Editing a minibinder against a DUF4180 domain-containing protein

The starting design is an 83-residue minibinder: MLELISQDDDGSSKTFRFNDGSIVKAYKFTKPDPKSGEEVLAGFLLKFRNKDGRLFIMNIEVDPENLEKMIIEKNKEIVEKYQ

Its target is a DUF4180 domain-containing protein: MKTEVIKKNNTEIAVVSSDELLITDVQSALDLIMTVKYETGCSDIALNKEAVTDDFFILSTCLAGEILQKFINYGVRIGIYGDFSKYTSKPLKDFMYECNNGKDIYFQPSVSLVVDRLAGCTGNSRTAKGLSGT

This is the structural model for those sequences.
């Protein structure tokens, strides 16, 4: 597990990468949240998709709901980056799309896009609303 | 009560509104039936904000006939916990 802290737009983001699974169940997700807070103090995590069990992306396992609620309860935002094009389940794709329109959970193709979304720099920036009103 | 305000063509995702204006997004999931092996509706992943703006993401085991009741009961549980 490698962790780098990036500060962007007054937001500190823990960029975590791993060749091994870090999130496999609710307990391992909690362990990651606590480890990142202890080591870095960050409440914003960017994580590569390969560190998350494929079962997370199967809605019927209930892992997405259980794990993501823990992130929310602990006040931690999560962005997962990687190639999501292999997923063909429409309810999963719709869920990920809806999350991306929010401010708490992101699924993006690259680490730079996850960091930008967590920092509020593009797409869902809070400042973008002022320009759409002109 | 609970009003269905939109859904996808295949019903895989649905949007509901409570009378208080709260919005609930529901994403269906299926499991193989133990006897037939066919995929059957097993529940929904819900994403919604309560009236205070707090986000919730949770699973429910439902059939379509009980979805409204289970969302209402889950919302009551959350309100009581976080009053």
């Amino acid at each position: 597990m490698k962790t780098e802290v990036i500060k962007k737009n007054n937001t500190e983001i823990a960029v975590v990468s791993s060749d091994e699974l870090l999130i496999t169940d609710v307990q391992s997700a909690l362990d990651l949240i606590m480890t990142v807070k202890y080591e870095t103090g960050c409440s914003d995590i960017a994580l590569n998709k390969e560190a998350v069990t494929d079962d997370f992306f199967i809605l019927s396992t209930c892992l997405a709901g259980e794990i993501l609620q823990k992130f929310i309860n602990y006040g931690v935002r999560i962005g997962i980056y990687g190639d999501f094009s292999k997923y063909t389940s429409k309810p999963l794709k719709d869920f990920m799309y809806e999350c991306n329109n929010g401010k708490d959970i992101y699924f993006q193709p690259s680490v730079s896009l996850v960091v930008d979304r967590l920092a509020g720099c593009t797409g869902n920036s809070r400042t973008a609303k002022g320009l759409s009103g002109t | 009560m609970l009003e269905l305000i939109s859904q996808d063509d295949d019903g895989s995702s649905k949007t509901f509104r409570f009378n208080d204006g709260s919005i609930v997004k529901a994403y269906k999931f299926t499991k193989p039936d133990p006897k037939s092996g066919e995929e059957v509706l097993a529940g929904f992943l819900l994403k919604f904000r309560n009236k205070d703006g707090r986000l919730f993401i949770m699973n429910i085991e439902v059939d379509p006939e009980n979805l409204e009741k289970m969302i209402i009961e889950k919302n009551k549980e959350i309100v009581e916990k976080y009053q």

Every structure and outcome here is computed, with nothing measured at the bench.

The binder lays its strands across a mostly helical patch. Binder Y27, L45, K47 and I57 gather around target F95, while binder F29 rests against target L59, S60 and C62. Salt bridges join binder D8, K47 and R49 to target K90, E98 and D104, respectively. Each variant is made from, and compared with, the best design so far, called the template.

The L45Y and Y82L edits together are predicted to hurt binding severely. Binder L45 lies against target F95, whereas binder Y82 only grazes target N73. The variant cannot be placed reliably on the target. Crowding by the larger tyrosine is plausible, but neither edit is isolated.

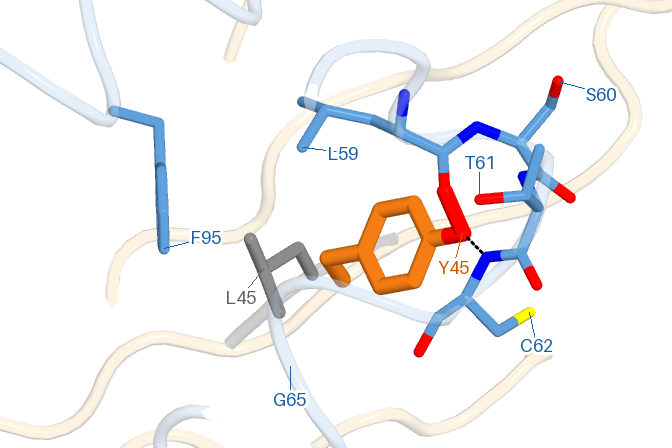
L45Y near target L59, C62 and F95, with the old side chain gray, the new one orange and target residues blue. Each close-up shows one of several predicted models, with close polar atoms joined by dashes; the discussion ignores those that don't recur across predictions.

Were the binder to take on M58G, the predicted result would be improved binding. On strand 5, the methionine brushes target Q69 and the glycine brushes target G65, which explains little. Elsewhere, binder D8 loses its salt bridge to target K90, and binder S12 replaces S13 in hydrogen bonding to target D94. This variant becomes the template.

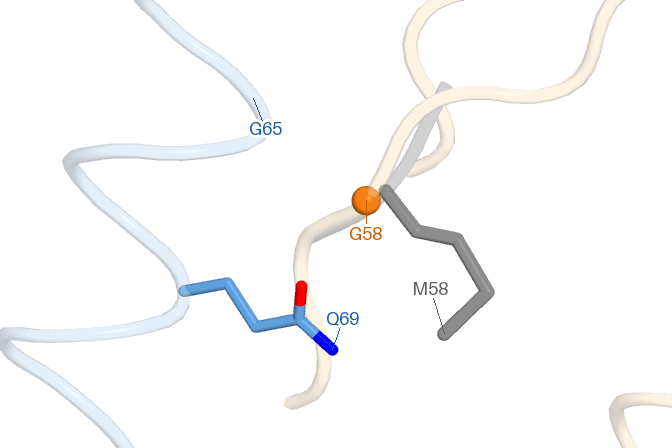
M58G beside target G65 and Q69.

K28V with L45I, compared with the template, is predicted to reduce affinity. The valine on strand 3 settles against target P91, and the isoleucine on strand 4 keeps target F95 while reaching L59, A64 and G65. The added contact does not pay, perhaps because a side chain branched near the backbone fits less well. Both edits are dropped.

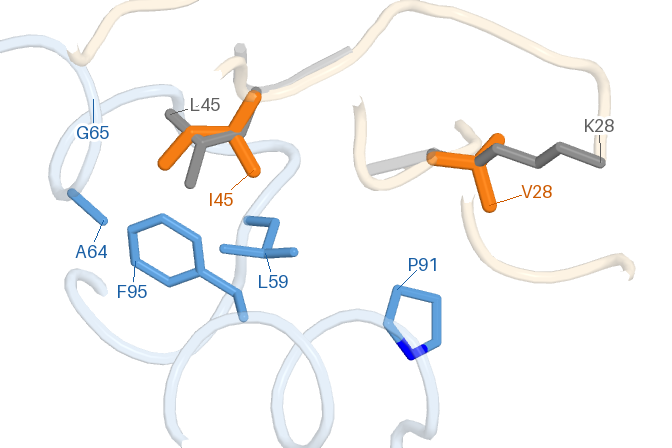
L45I and K28V with target L59, A64, G65, P91 and F95.

The computed verdict on K47M is essentially unchanged binding. On strand 4, methionine covers target F95, E98 and C99 just as lysine does, suggesting that the lysine's hydrocarbon stem does much of the work. The template keeps K47.

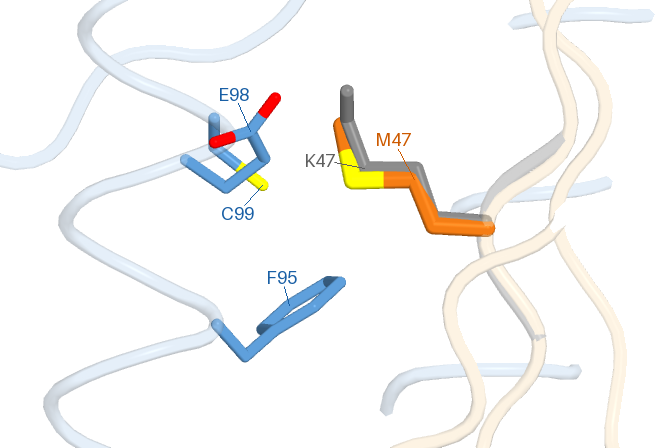
K47M against target F95, E98 and C99.

The Y27E and F56R edits hurt predicted binding badly. Binder Y27, on strand 3, sits against target D94 and F95, while binder F56 skims target Q69. No dependable arrangement emerges for the variant. Trading a ring for a negative charge beside target D94 is a likely cost, though the arginine may contribute.

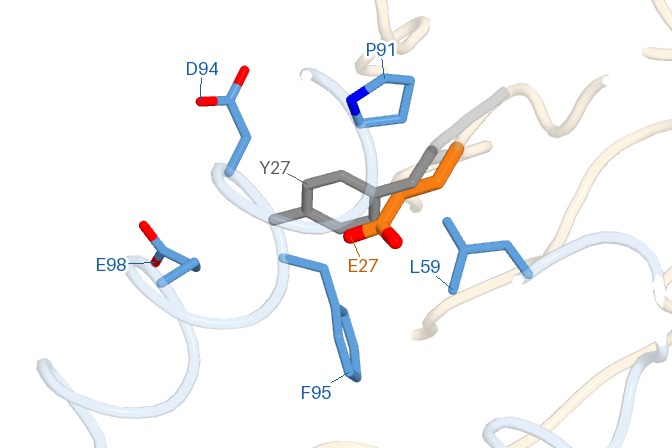
Y27E laid onto the earlier design's pose, near target P91, D94 and F95.

With S12A and Y27G, the expected result is a large loss of binding. Binder S12, in a loop, touches target K90 and P91 and hydrogen bonds to D94. Alanine lacks its hydroxyl, and glycine removes the ring that meets target F95. Either loss could matter, and the new placement is too uncertain to read.

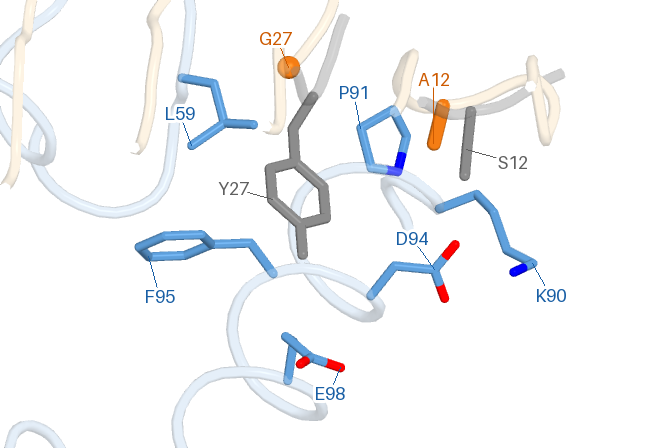
Y27G and S12A laid onto the earlier design's pose, near target K90, P91, D94 and F95.

K25R with F44Y is predicted to enhance affinity over the template. On strand 3, arginine keeps the lysine's salt bridge to target E98 and also lies against that residue. Binder position 44 makes no lasting target contact in either form. On strand 5, binder F56 now presses on target Q69, and binder I57 gains a backbone hydrogen bond to it. The broader arginine tip may explain the gain, but the edits are not separated. Both carry forward.

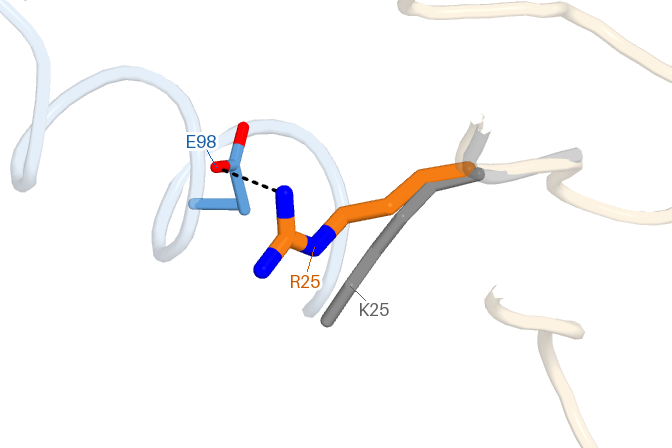
K25R beside target E98.

The modelled verdict on K47Y with N59K is sharply reduced binding. Binder K47 spans target F95, E98 and C99, here with a salt bridge to E98, and binder N59 hydrogen bonds to the backbone of target C62. The variant has no trustworthy placement. A rigid ring may not fit where a flexible chain does, and lysine may be too long to replace the asparagine.

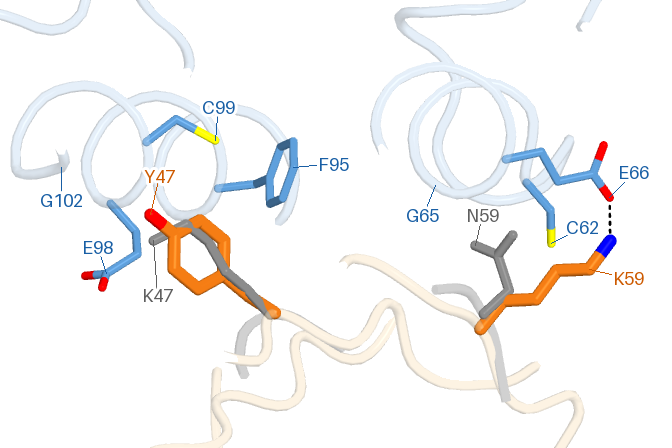
K47Y and N59K with target C62, F95, E98 and C99.

The F56W and I57S edits are predicted to hurt binding greatly. Tryptophan keeps the contact with target Q69. Serine still touches target L68 and hydrogen bonds to the backbone at G65 and Q69. Those bonds may be poor compensation for isoleucine's hydrophobic bulk, although the larger neighboring ring could share the blame.

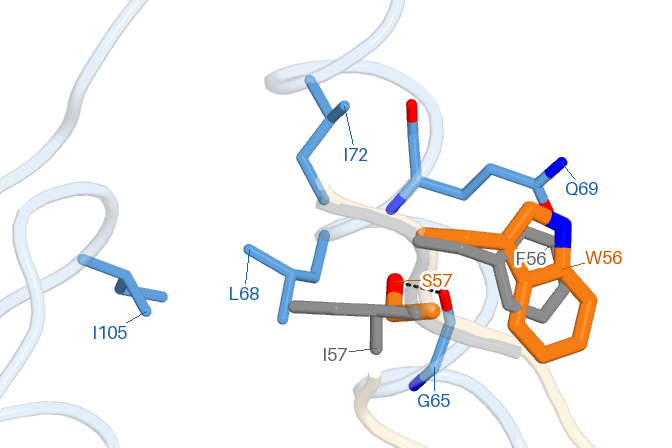
I57S and F56W near target G65, L68, Q69 and I72.

Were the binder to adopt K47M and N66E, the prediction would be an improvement in binding. Methionine gives up the salt bridge but still covers target F95, E98 and C99. Binder Y27 gains target P91, and binder I57 gains target G65 and F95. Position 66, in the binder's helix, has no stable target contact before or after. Since K47M alone is neutral on the earlier template, the gain may depend on N66E or on the intervening edits. This variant becomes the template.

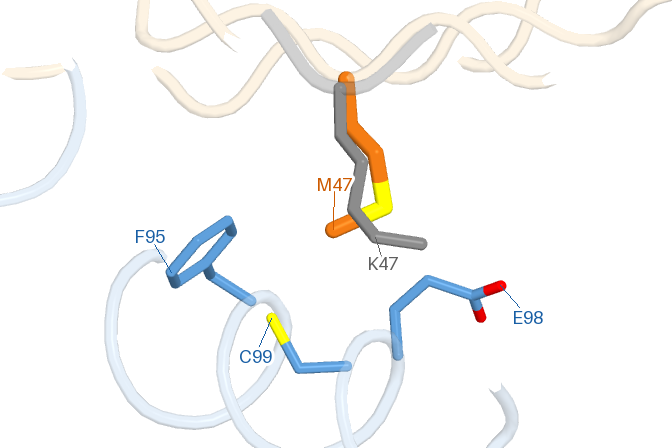
K47M with target F95, E98 and C99.

Y27N, compared with the template, is predicted to reduce affinity steeply. Asparagine still reaches target P91 and F95 but loses D94, and binder L55 comes off target I72. A new salt bridge from binder D10 to target K90 does not rescue it. This edit stands alone, so it points directly to the value of the tyrosine, probably through its broad ring.

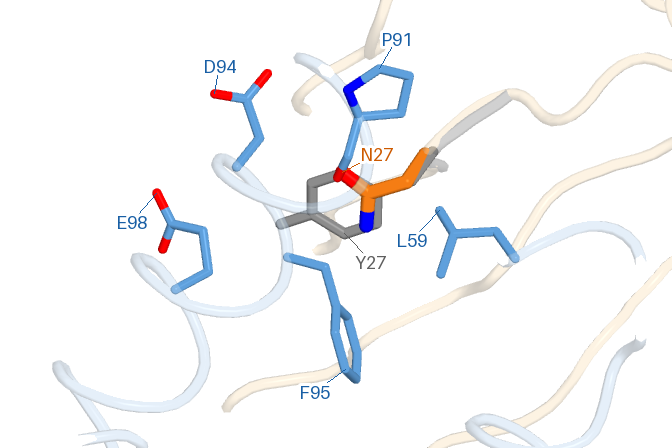
Y27N near target P91, D94 and F95.

The predicted verdict on S12T with K28Y is about unchanged binding. Threonine retains a hydroxyl, the hydrogen bond to target D94 and the contacts with target K90 and P91. Tyrosine leans on target P91 more than lysine does, with no evident net benefit. Neither edit is kept.

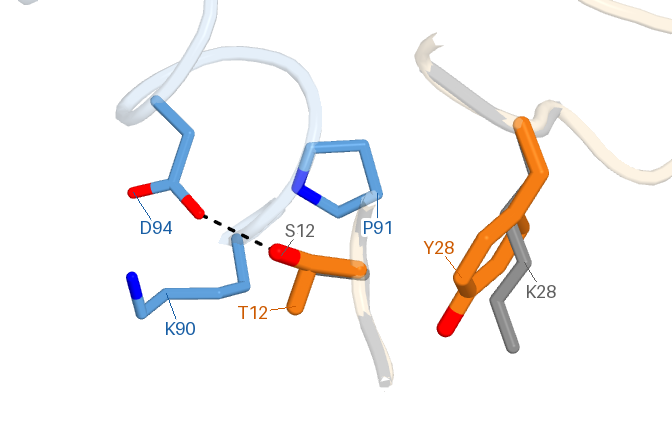
S12T and K28Y with target K90, P91 and D94.

The Y27H and F29K edits hurt computed binding severely. Histidine holds target D94 and F95 but loses P91, while lysine holds target L59 and S60 but loses C62. Binder K31 also leaves target S60. Shrinking one ring and replacing the other with a charged chain probably weakens the cover that strand 3 provides.

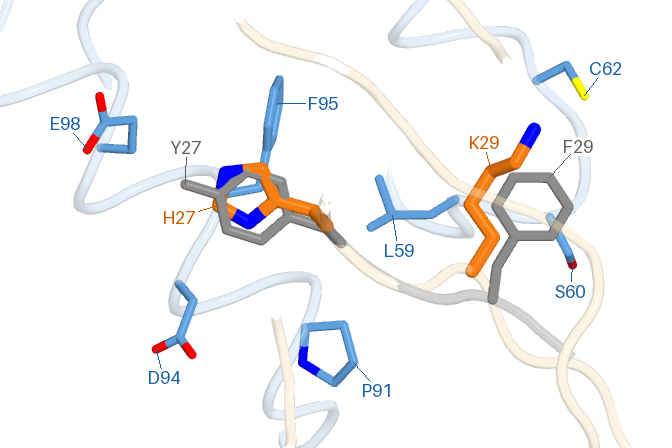
Y27H and F29K with target L59, S60, C62, P91 and F95.

Taking on K28N and L45Y would bring a large predicted loss of binding. Binder position 28 stays in faint contact with target L59 and P91. The tyrosine keeps target F95, spreads onto L59, C62, A64 and G65, and hydrogen bonds to the backbone there. Meanwhile, binder S12 loses its hydrogen bond to target D94. The ring may be wedging the binder out of its preferred seat.

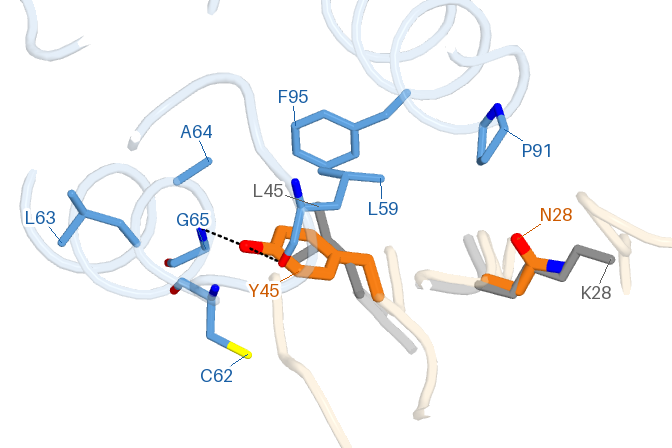
L45Y and K28N with target L59, C62, G65, P91 and F95.

L45F alone is predicted to reduce affinity far below the template's. Phenylalanine keeps target F95 and adds L59, A64 and G65, as isoleucine does. Every variant that replaces this leucine fares worse, which suggests that its particular shape matters more than added contact.

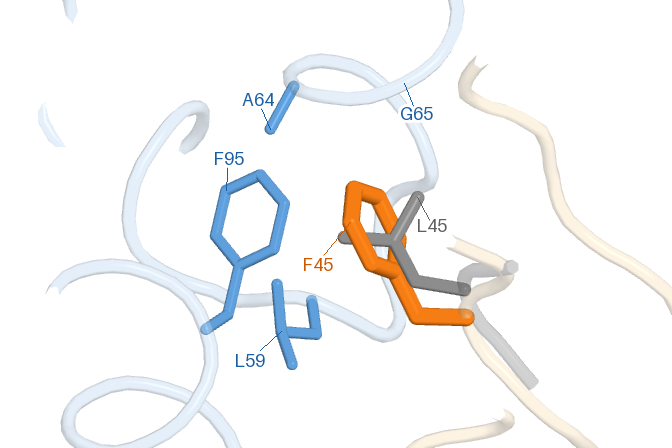
L45F among target L59, A64, G65 and F95.

The computed verdict on I23N with R49Y is reduced binding. On strand 4, the arginine's salt bridge to target D104 gives way to a tyrosine hydrogen bond with target E98. Binder Y27, F56 and I57 lose their respective contacts with target P91, Q69 and I72. Removing a positive charge near acidic residues is a plausible cost. Binder position 23 makes no steady target contact, but a polar residue there could disturb the fold.

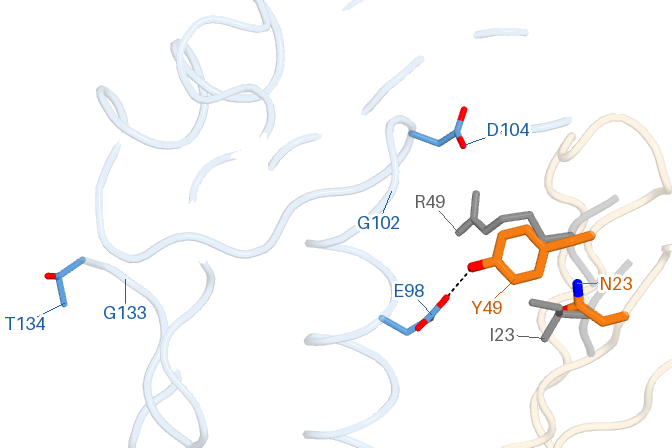
R49Y and I23N, with target E98, G102 and D104.

The K28F and G53N edits are roughly neutral for predicted binding. Phenylalanine firms up the contact with target P91, and position 53 on the binder's strand 5 trades a glancing touch on target D104 for one on K103. Both positions appear peripheral, and the template stays as it is.

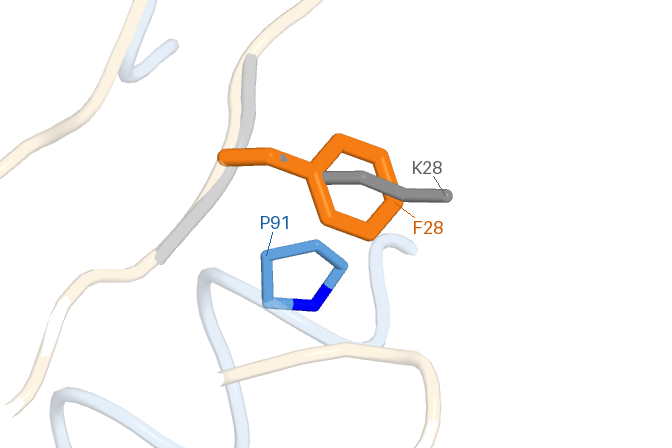
K28F beside target P91.

Were the binder to take on F29W and F56Q, the expected result would be improved binding. Tryptophan offers a larger ring to the same target residues, L59, S60 and C62. Glutamine turns a packing contact with target Q69 into a hydrogen bond, a natural match between amides. Either edit could supply the gain, and both are kept.

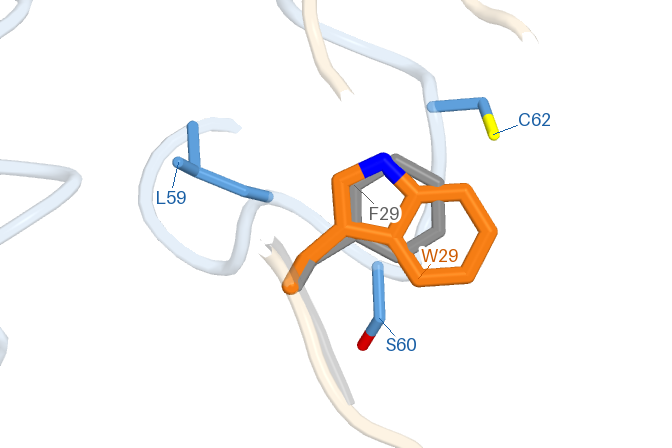
F29W against target L59, S60 and C62.

That variant is the best overall. It carries K25R, F29W, F44Y, K47M, F56Q, M58G and N66E, has a confidently modelled interface, and is predicted to bind far better than the starting design. Its sequence is: MLELISQDDDGSSKTFRFNDGSIVRAYKWTKPDPKSGEEVLAGYLLMFRNKDGRLQIGNIEVDPEELEKMIIEKNKEIVEKYQ

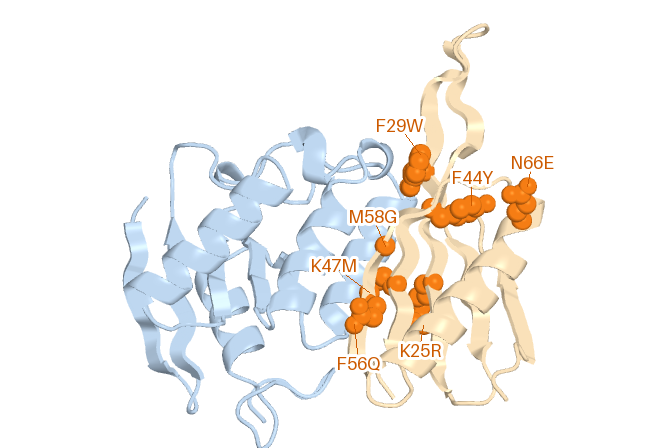
The final complex, with the target pale blue, the binder pale orange and side chains that differ from the start as orange spheres.

The predictions favor a binder that surrounds target F95 with well-fitted, largely nonpolar side chains: tyrosine at 27, leucine at 45, a flexible chain such as methionine at 47, and isoleucine at 57. Single edits support the choices at 27 and 45, while the case for 57 rests on a paired edit. A large aromatic at binder 29 suits target L59, S60 and C62.

Around that center, the predictions favor matched polar groups. In the final design, binder R25 and R49 form salt bridges with target E98, and a small hydroxyl side chain at binder 12 bonds to target D94. Binder Q56 and N59 bond to target Q69 and the C62 backbone, respectively. Glycine is favored over methionine at binder 58, for reasons the contacts leave unclear.

The predictions argue against shrinking or charging binder 27 and against placing a ring at 45. Less directly, they also disfavor a small polar residue at 57 and loss of the positive charge at 49. Extra contact with this target is not in itself a sign of better predicted binding.